The target was the YtkA-like domain-containing protein from Natronobacterium texcoconense.

Target sequence: MIEHLSIGMSVTRRELLGGAGAVLLAGCLSADAADTDCETEIETEERTLVDEGKTVTAGSSFTWPLDLEDDVRIAVDVRTIDGARPTLEVENPDGDTILETDPDGRLEREFRADGDGRYYVTLENTALLNAGTWDVRLVALVDYEVENCD

Starting design, a minibinder of 67 residues: QEFSKDVQLPYAYMVRILQEYLKTNPDASAEEMADYLRYYLKENDKYYVSKRIAERIVKIVEELRQQ

Predicted starting complex, target first:
């Protein structure tokens, strides 16, 4: 019997919006004398959840469970270093497939959590004989609005 | 906390699970086989397999039965 670690990686919106969000929401600096316009811009904070190499044998798969809050975006970047090319699949907490690919030497995809819960990111080696060695990055992305005033 | 086990899920292992299931459930449908495989891995190995991969394994087993 294969024993699994039951601990998933979890990402909350609050953890991603820490320092950068707080600074920008503190309001305008009182540096100018004019009642000038403020502009709204979108900034993105990144938090790397996975950054590791994997070697996956032929006819095998590997799955990361991610505990996500609603509206968190995940960027997936998988590069084939050697051997077989991976497929990528993401299932949401309801068991629906929200992202899937054909085998590709470089997988750059993004998905957004459409509800709180456990999402499953799976890489699969569908080759008959060859292992694949891949660099895997999973990054949480959170956008926030900032006002630039002066 | 550290992950202490190889977390790869070999397809050959999943094929064996279904072949054993069919010995006592020879008329199982594709859906019943996929559901059983996912149940088995969750309950006995604490392991998640996607629906798509489970369905692929069922197709492999169905092809093997035709030989």
């Amino acid at each position: 019997m294969i024993e699994h670690l039951s601990i998933g990686m979890s990402v909350t919106r609050r953890e991603l919006l820490g320092g950068a969000g707080a600074v920008l929401l503190a309001g305008c600096l009182s540096a100018d004398a004019a009642d000038t316009d403020c502009e709204t811009e979108i900034e993105t904070e990144e938090r790397t959840l996975v950054d590791e190499g994997k070697t996956v044998t032929a006819g095998s798969s590997f799955t990361w469970p991610l505990d996500l809050e609603d509206d968190v975006r995940i960027a997936v970047d998988v590069r084939t270093i050697d051997g077989a090319r991976p497929t990528l699949e993401v299932e949401n907490p309801d068991g629906d497939t929200i992202l899937e690919t054909d085998p590709d030497g470089r997988l750059e995809r993004e998905f957004r959590a459409d509800g709180d819960g456990r999402y499953y990111v799976t890489l699969e080696n569908t080759a008959l004989l060859n292992a694949g060695t891949w660099d895997v990055r999973l990054v949480a992305l959170v956008d926030y609005e900032v006002e630039n005033c002066d | 906390q550290e992950f202490s086990k190889d977390v790869q899920l070999p397809y050959a292992y999943m094929v064996r699970i279904l072949q054993e299931y069919l010995k006592t459930n020879p008329d199982a449908s594709a859906e019943e086989m996929a559901d059983y495989l996912r149940y088995y891995l969750k309950e006995n190995d604490k392991y998640y397999v996607s629906k798509r991969i489970a369905e692929r394994i069922v197709k492999i087993v169905e092809e093997l039965r035709q030989q």

Every structure and outcome here was computed by a structure prediction model, and none has been tested in an experiment.

When R52E was introduced into the starting design, our first reference, the predicted verdict for binding was impairment. Binder R52, in helix 3, had rested against target E89 and E100 and formed salt bridges with E89 and E124. With glutamate there, the binder could not be placed reliably. A negative charge among these acidic residues was probably repelled, and the starting design remained the reference.

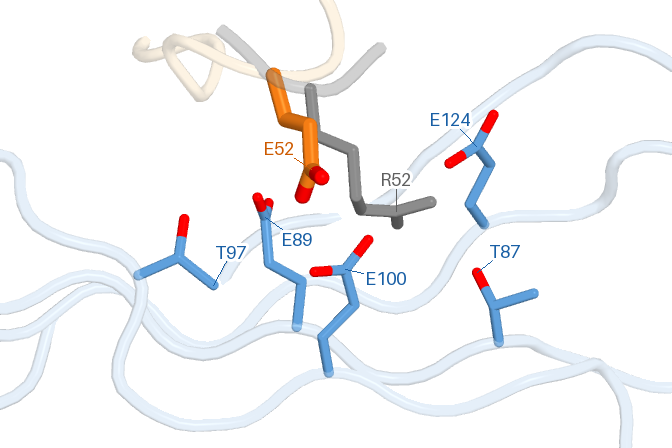
R52E beside target E89, E100 and E124, with the old side chain in gray, the new one in orange and target residues in blue. Dashes in these pictures mark polar contacts in a single prediction; the text counts only contacts that most of the models share.

Swapping in R52M left the design a far stronger predicted binder. Methionine gave up the salt bridges but still lay against target E89 and E100, and the pose shifted. Binder E2 gained a salt bridge with target R118, the backbone of binder L9 exchanged its hydrogen bond with target S61 for one with S60, and binder Y47 bonded to S61, while binder Q8 lost its bond to the side chain of target T57. So this position did not need a positive charge. A flexible, neutral side chain may have covered the glutamates' carbon stems while letting the rest of the binder settle differently. R52M became the reference.

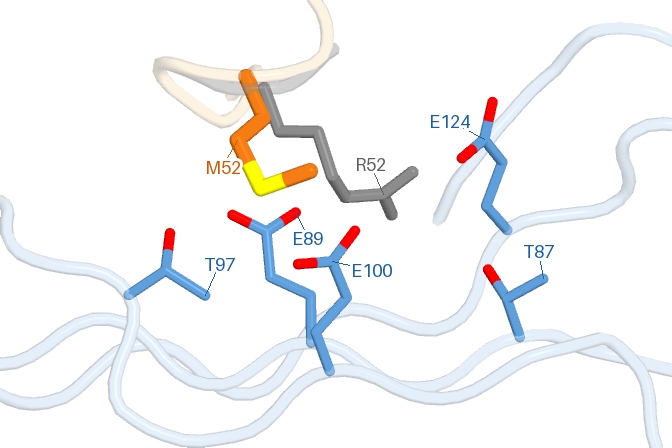
R52M with target E89, E100 and E124 nearby.

Predicted affinity for the K51Q variant went down sharply. Binder K51, in helix 3, had hydrogen-bonded to target E91 through its backbone, and the variant had no dependable pose. Glutamine has the same backbone, so that bond does not explain the result. The lysine's charge may have helped from a distance on this acidic surface.

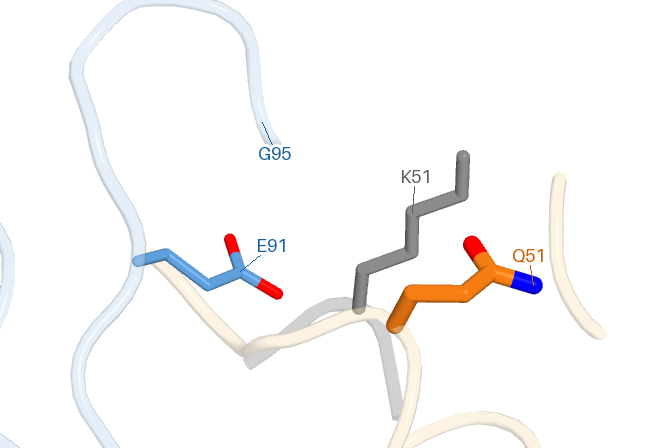
K51Q beside target E91 and G95.

The S4I variant's affinity, compared with that of the reference, seemed far lower in the prediction. Binder S4, in the N-terminal loop, had only grazed target F62, and isoleucine found no lasting contact. The pose moved, breaking the hydrogen bonds from binder K5, L9 and Y47 to target K54, S60 and S61, respectively. Binder Q8 regained its bond to the target T57 side chain, and binder D6 paired with target K54 but also approached the like charge of target E52. A bulky, branched residue may have changed the path of the loop.

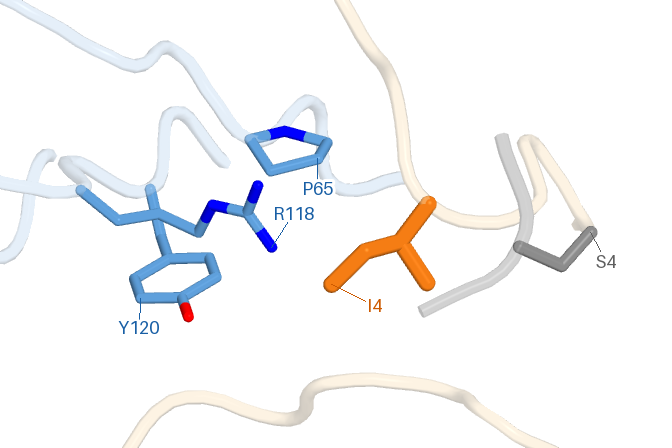
S4I with target P65, R118 and Y120, the old binder superimposed on the new pose.

With L9K, the computed verdict for binding was severe impairment. Binder L9, in the loop leading into helix 1, had bonded to target S60 through its backbone, and with lysine no trustworthy complex emerged. That contact alone gives no reason for the loss, though a charged side chain may have been unsuitable where a hydrophobic one helped hold the backbone in place.

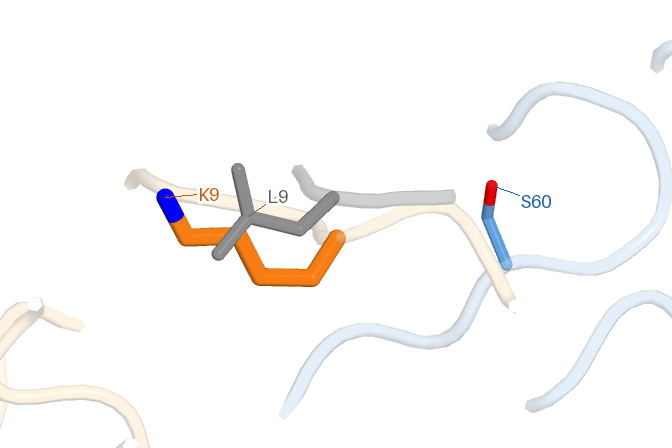
L9K next to target S60.

Putting in R56N made for a much weaker predicted binder. Binder R56 had reached from helix 3 to form a salt bridge with target E124, and without it the placement became uncertain. Asparagine is short and neutral, so it probably lacked both the reach and the charge to serve that glutamate.

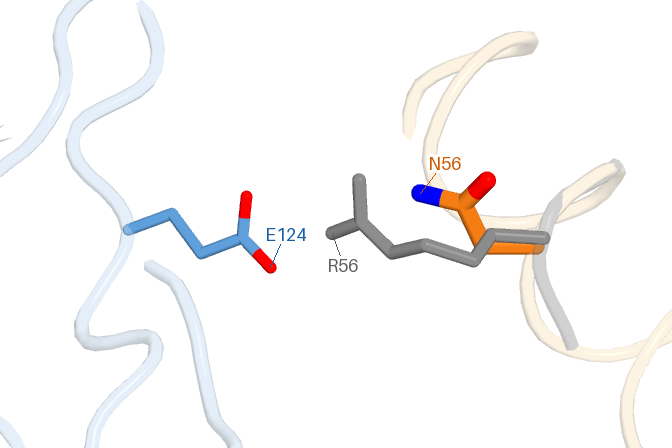
R56N and target E124, with the variant overlaid on the reference pose.

Modelled affinity fell steeply for F3R. Binder F3, in the N-terminal loop, had made only glancing contact with target Y120, yet the arginine variant had no well-defined position on the target. So light a contact hardly accounts for so large an effect. The ring may have helped to organize the loop.

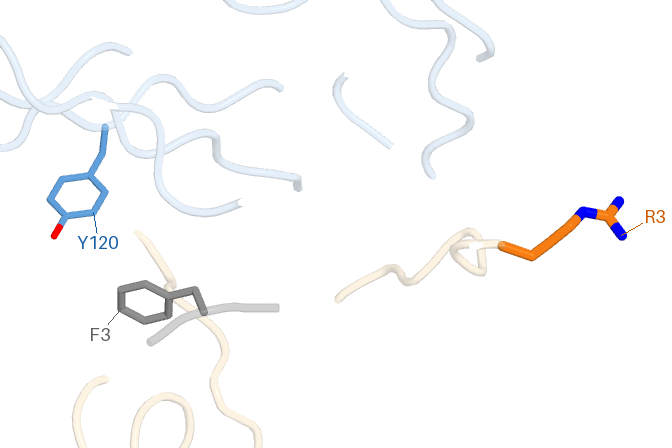
F3R near target Y120, with the variant overlaid on the reference pose.

Against the reference, I53N appeared to have far lower predicted affinity. Binder I53, in helix 3, had pressed against target E124, and the asparagine variant could not be docked with any certainty. Isoleucine can cover the nonpolar part of a glutamate side chain. Asparagine offers little such surface and is also less favorable in a helix, and either could have mattered.

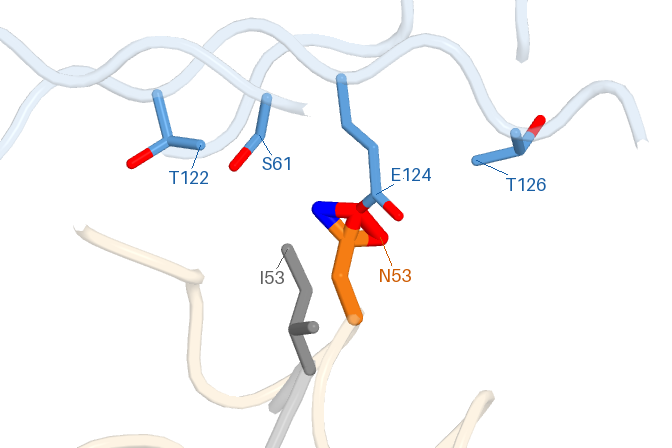
I53N among target S61, T122, E124 and T126.

When F3M was introduced, the prediction for binding was a large impairment. Methionine kept this loop position hydrophobic, but the pose was again unreliable. With both arginine and methionine faring badly, the size or flat shape of the binder's phenylalanine looked more important than hydrophobicity alone, although its slight contact with target Y120 left the reason open.

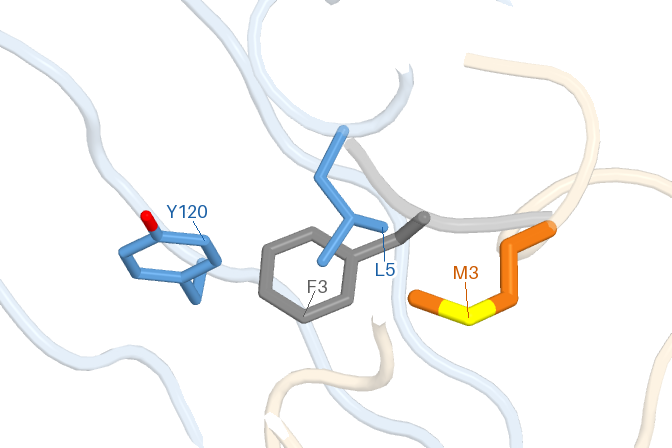
F3M with target L5 and Y120.

Swapping in D6N left the design a far weaker binder in the model. Binder D6, also in the N-terminal loop, had just brushed target F62, and the variant settled into no convincing pose. Asparagine nearly preserves the shape of aspartate, which suggests that the charge mattered, perhaps through attraction to nearby target K54. The reference's direct contacts did not establish this.

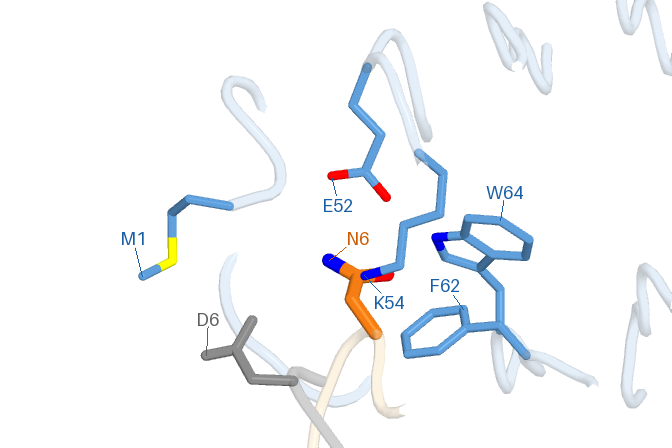
D6N near target E52, K54 and F62, with the variant overlaid on the reference pose.

Predicted affinity for the Q8E variant dropped greatly. Binder Q8, in the same loop, had hydrogen-bonded to the backbone of target T55 and T57 and leaned on V56. Glutamate lost the T55 bond but spread across target V56, T57, S60 and F62, bonding to T57 and S60. Binder F3 settled against target Y120, and binder D6 paired with target K54 while nearing the negative charge of target E52. Meanwhile, binder K5, L9 and Y47 lost their hydrogen bonds to target K54, S60 and S61, just as with S4I. Glutamine can both donate and accept hydrogen bonds, whereas charged glutamate only accepts, which may have forced the loop to rearrange. Broader contact at the replaced residue did not mean a better design.

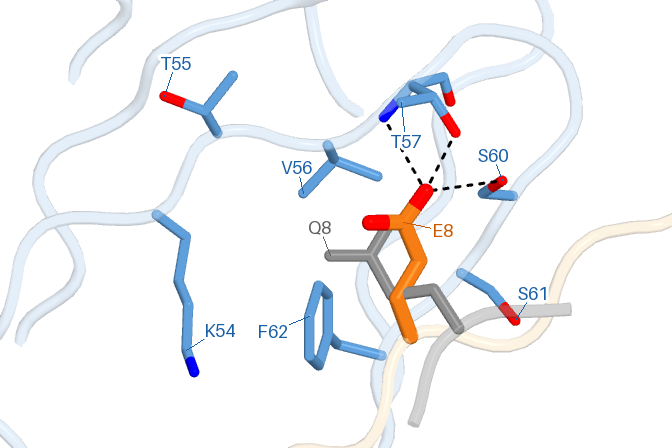
Q8E alongside target T55, V56, T57, S60 and F62.

The computed affinity of E2K seemed far below that of the reference. Binder E2, near the tip of the N-terminal loop, had formed a salt bridge with target R118, and reversing its charge left the pose in doubt. Lysine could not make that pairing and would probably have been repelled by the arginine.

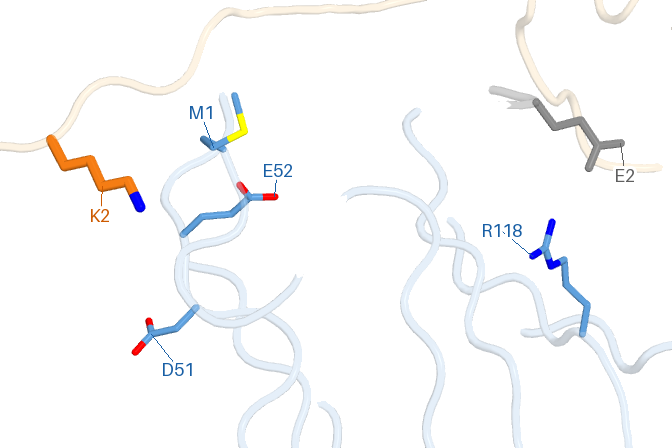
E2K near target D51, E52 and R118, with the variant overlaid on the reference pose.

With Y48T, the modelled verdict for binding was heavy impairment. Binder Y48, in the loop before helix 3, had lain across target T63, E91 and Y120 and hydrogen-bonded to E91. The threonine variant had no reliable arrangement on the target. Threonine keeps a hydroxyl group, but it presumably could neither carry it far enough nor cover the strands as the ring had.

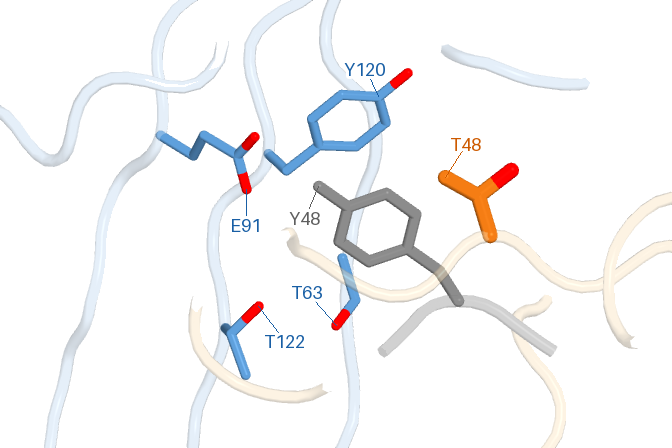
Y48T facing target T63, E91, Y120 and T122.

Exchanging in Y11I gave a much poorer predicted binder. Binder Y11, in helix 1, had made a backbone-to-backbone hydrogen bond with target G59, nestled against G59, S60 and E124, and hydrogen-bonded to E124. With isoleucine, the placement could no longer be trusted. A flat ring suits the exposed backbone at a glycine, and tyrosine's hydroxyl suits a carboxylate, so the loss of either feature could have been responsible.

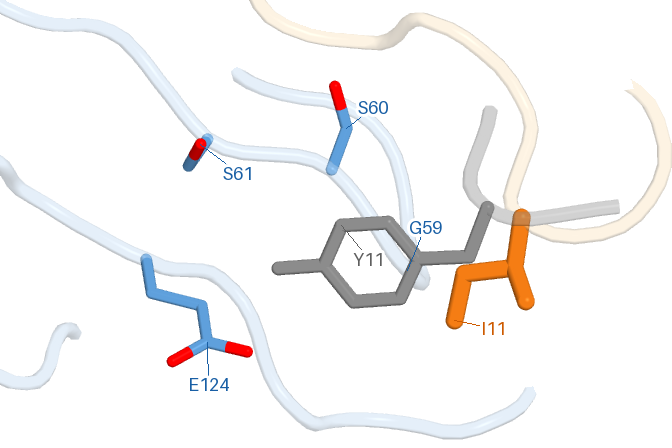
Y11I by target G59, S60, S61 and E124, with the variant overlaid on the reference pose.

Computed affinity for R38D went down by a wide margin. Binder R38, in helix 2, had formed a salt bridge with target E91, and the variant yielded no credible pose. Aspartate removed the long, positive side chain and put a like charge opposite the glutamate, probably turning attraction into repulsion.

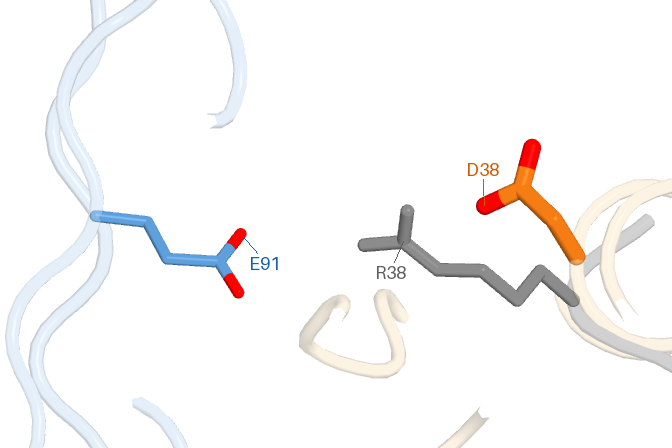
R38D opposite target E91.

Relative to the reference, Q8L appeared far lower in predicted affinity. Leucine might have rested on target V56, but its side chain could not replace the hydrogen bonds from binder Q8 to the backbone of target T55 and T57, and the pose was unresolved. Taken with Q8E, this suggested that the neutral amide was what suited this stretch of target backbone.

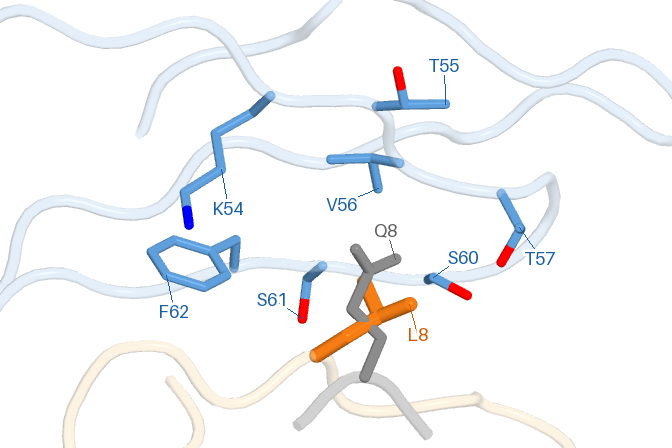
Q8L alongside target T55, V56, T57 and F62.

When E2Q was introduced, the predicted verdict was a major impairment of binding. The salt bridge from binder E2 to target R118 disappeared, and glutamine kept no consistent contact with the target. Binder Q8 recovered its bond to the target T57 side chain, which evidently did not compensate. Since a neutral residue of similar size also fared badly, the likeliest lesson from E2Q and E2K was that the negative charge itself was needed.

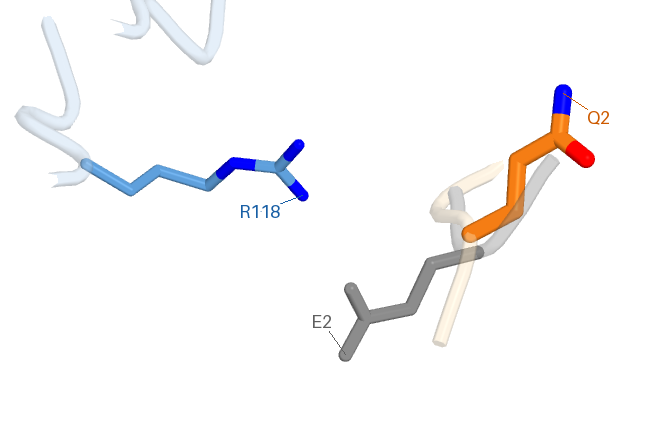
E2Q near target R118.

Swapping in K51Y left the design a far weaker predicted binder. As with glutamine, the backbone that had bonded to target E91 was still available, yet no secure pose was found. A polar replacement and an aromatic one had both removed the charge of binder K51, consistent with a benefit from positive charge here, though no salt bridge had been seen.

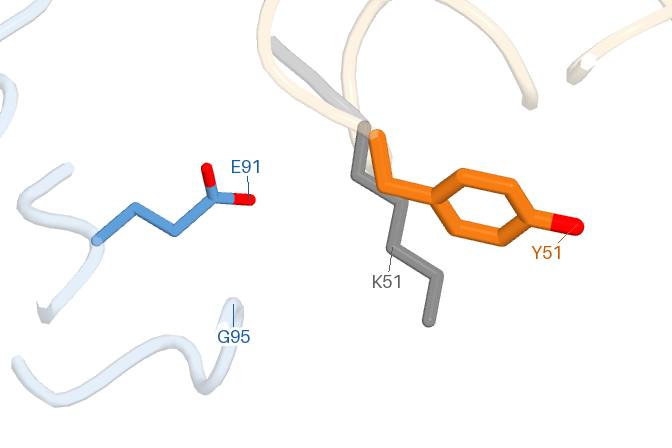
K51Y beside target E91 and G95.

Predicted affinity for the L9V variant went up. Binder V9 kept the backbone hydrogen bond to target S60, while its neighbor Q8 gained a bond to the side chain of target T57 and lost its contact with V56. The Q8 bond had also appeared in poorer variants, so it was not a sufficient explanation. Unlike lysine, valine remained hydrophobic, and its preference for an extended backbone may have steadied this segment against the target's strand. L9V was carried forward into the reference.

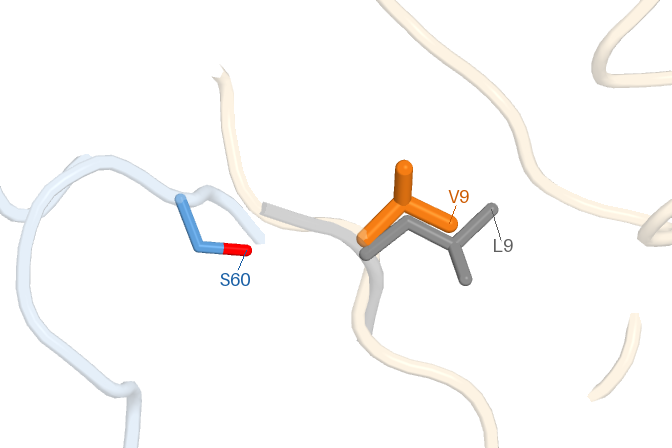
L9V next to target S60.

The best design overall was therefore R52M+L9V. It was predicted to bind far better than the starting design, and its interface was modelled with confidence.

Final sequence: QEFSKDVQVPYAYMVRILQEYLKTNPDASAEEMADYLRYYLKENDKYYVSKMIAERIVKIVEELRQQ

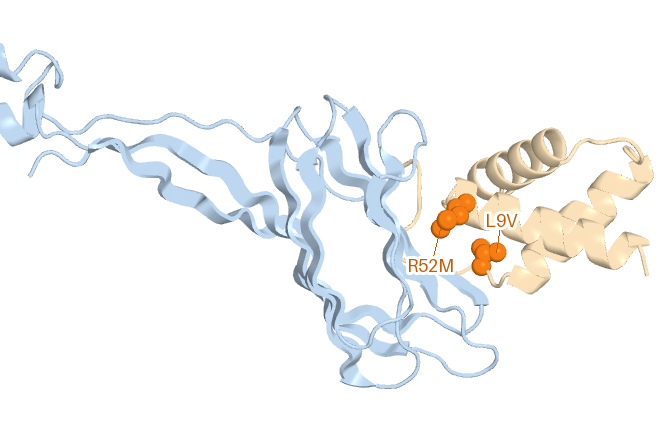
The whole final complex, with the target in pale blue, the binder in pale orange and the side chains that differ from the start as orange spheres.

On this target, the predictions favored a binder that both followed the strands from K54 to S61 and complemented the acidic patch of E89, E91, E100 and E124. Along the strands, hydrogen bonds came from the backbones of binder K5, V9 and Y11 and from Q8 and Y47, although K5 and Y47 were never varied. The preferred side chains were a neutral amide at binder position 8 and the small, branched, hydrophobic valine at 9. The loop before them did best with a negative charge at 2 to meet target R118, and with F3, S4 and D6 left alone despite their faint contacts.

At the acidic patch, the predictions favored arginines at binder positions 38 and 56, paired with target E91 and E124, and lysine at 51. Tyrosines at 11 and 48 combined a broad ring with a hydrogen bond to those same glutamates, isoleucine at 53 covered target E124, and the untested binder S50 bonded to target E89. At binder position 52, neutral methionine beat both arginine and glutamate, so not every position facing an acid called for a base. What the predictions argued against was adding negative charge opposite this patch, giving up the charges at binder positions 2, 6, 38, 51 and 56, trading the aromatic rings for nonaromatic side chains, or putting a charged residue at 8 or 9.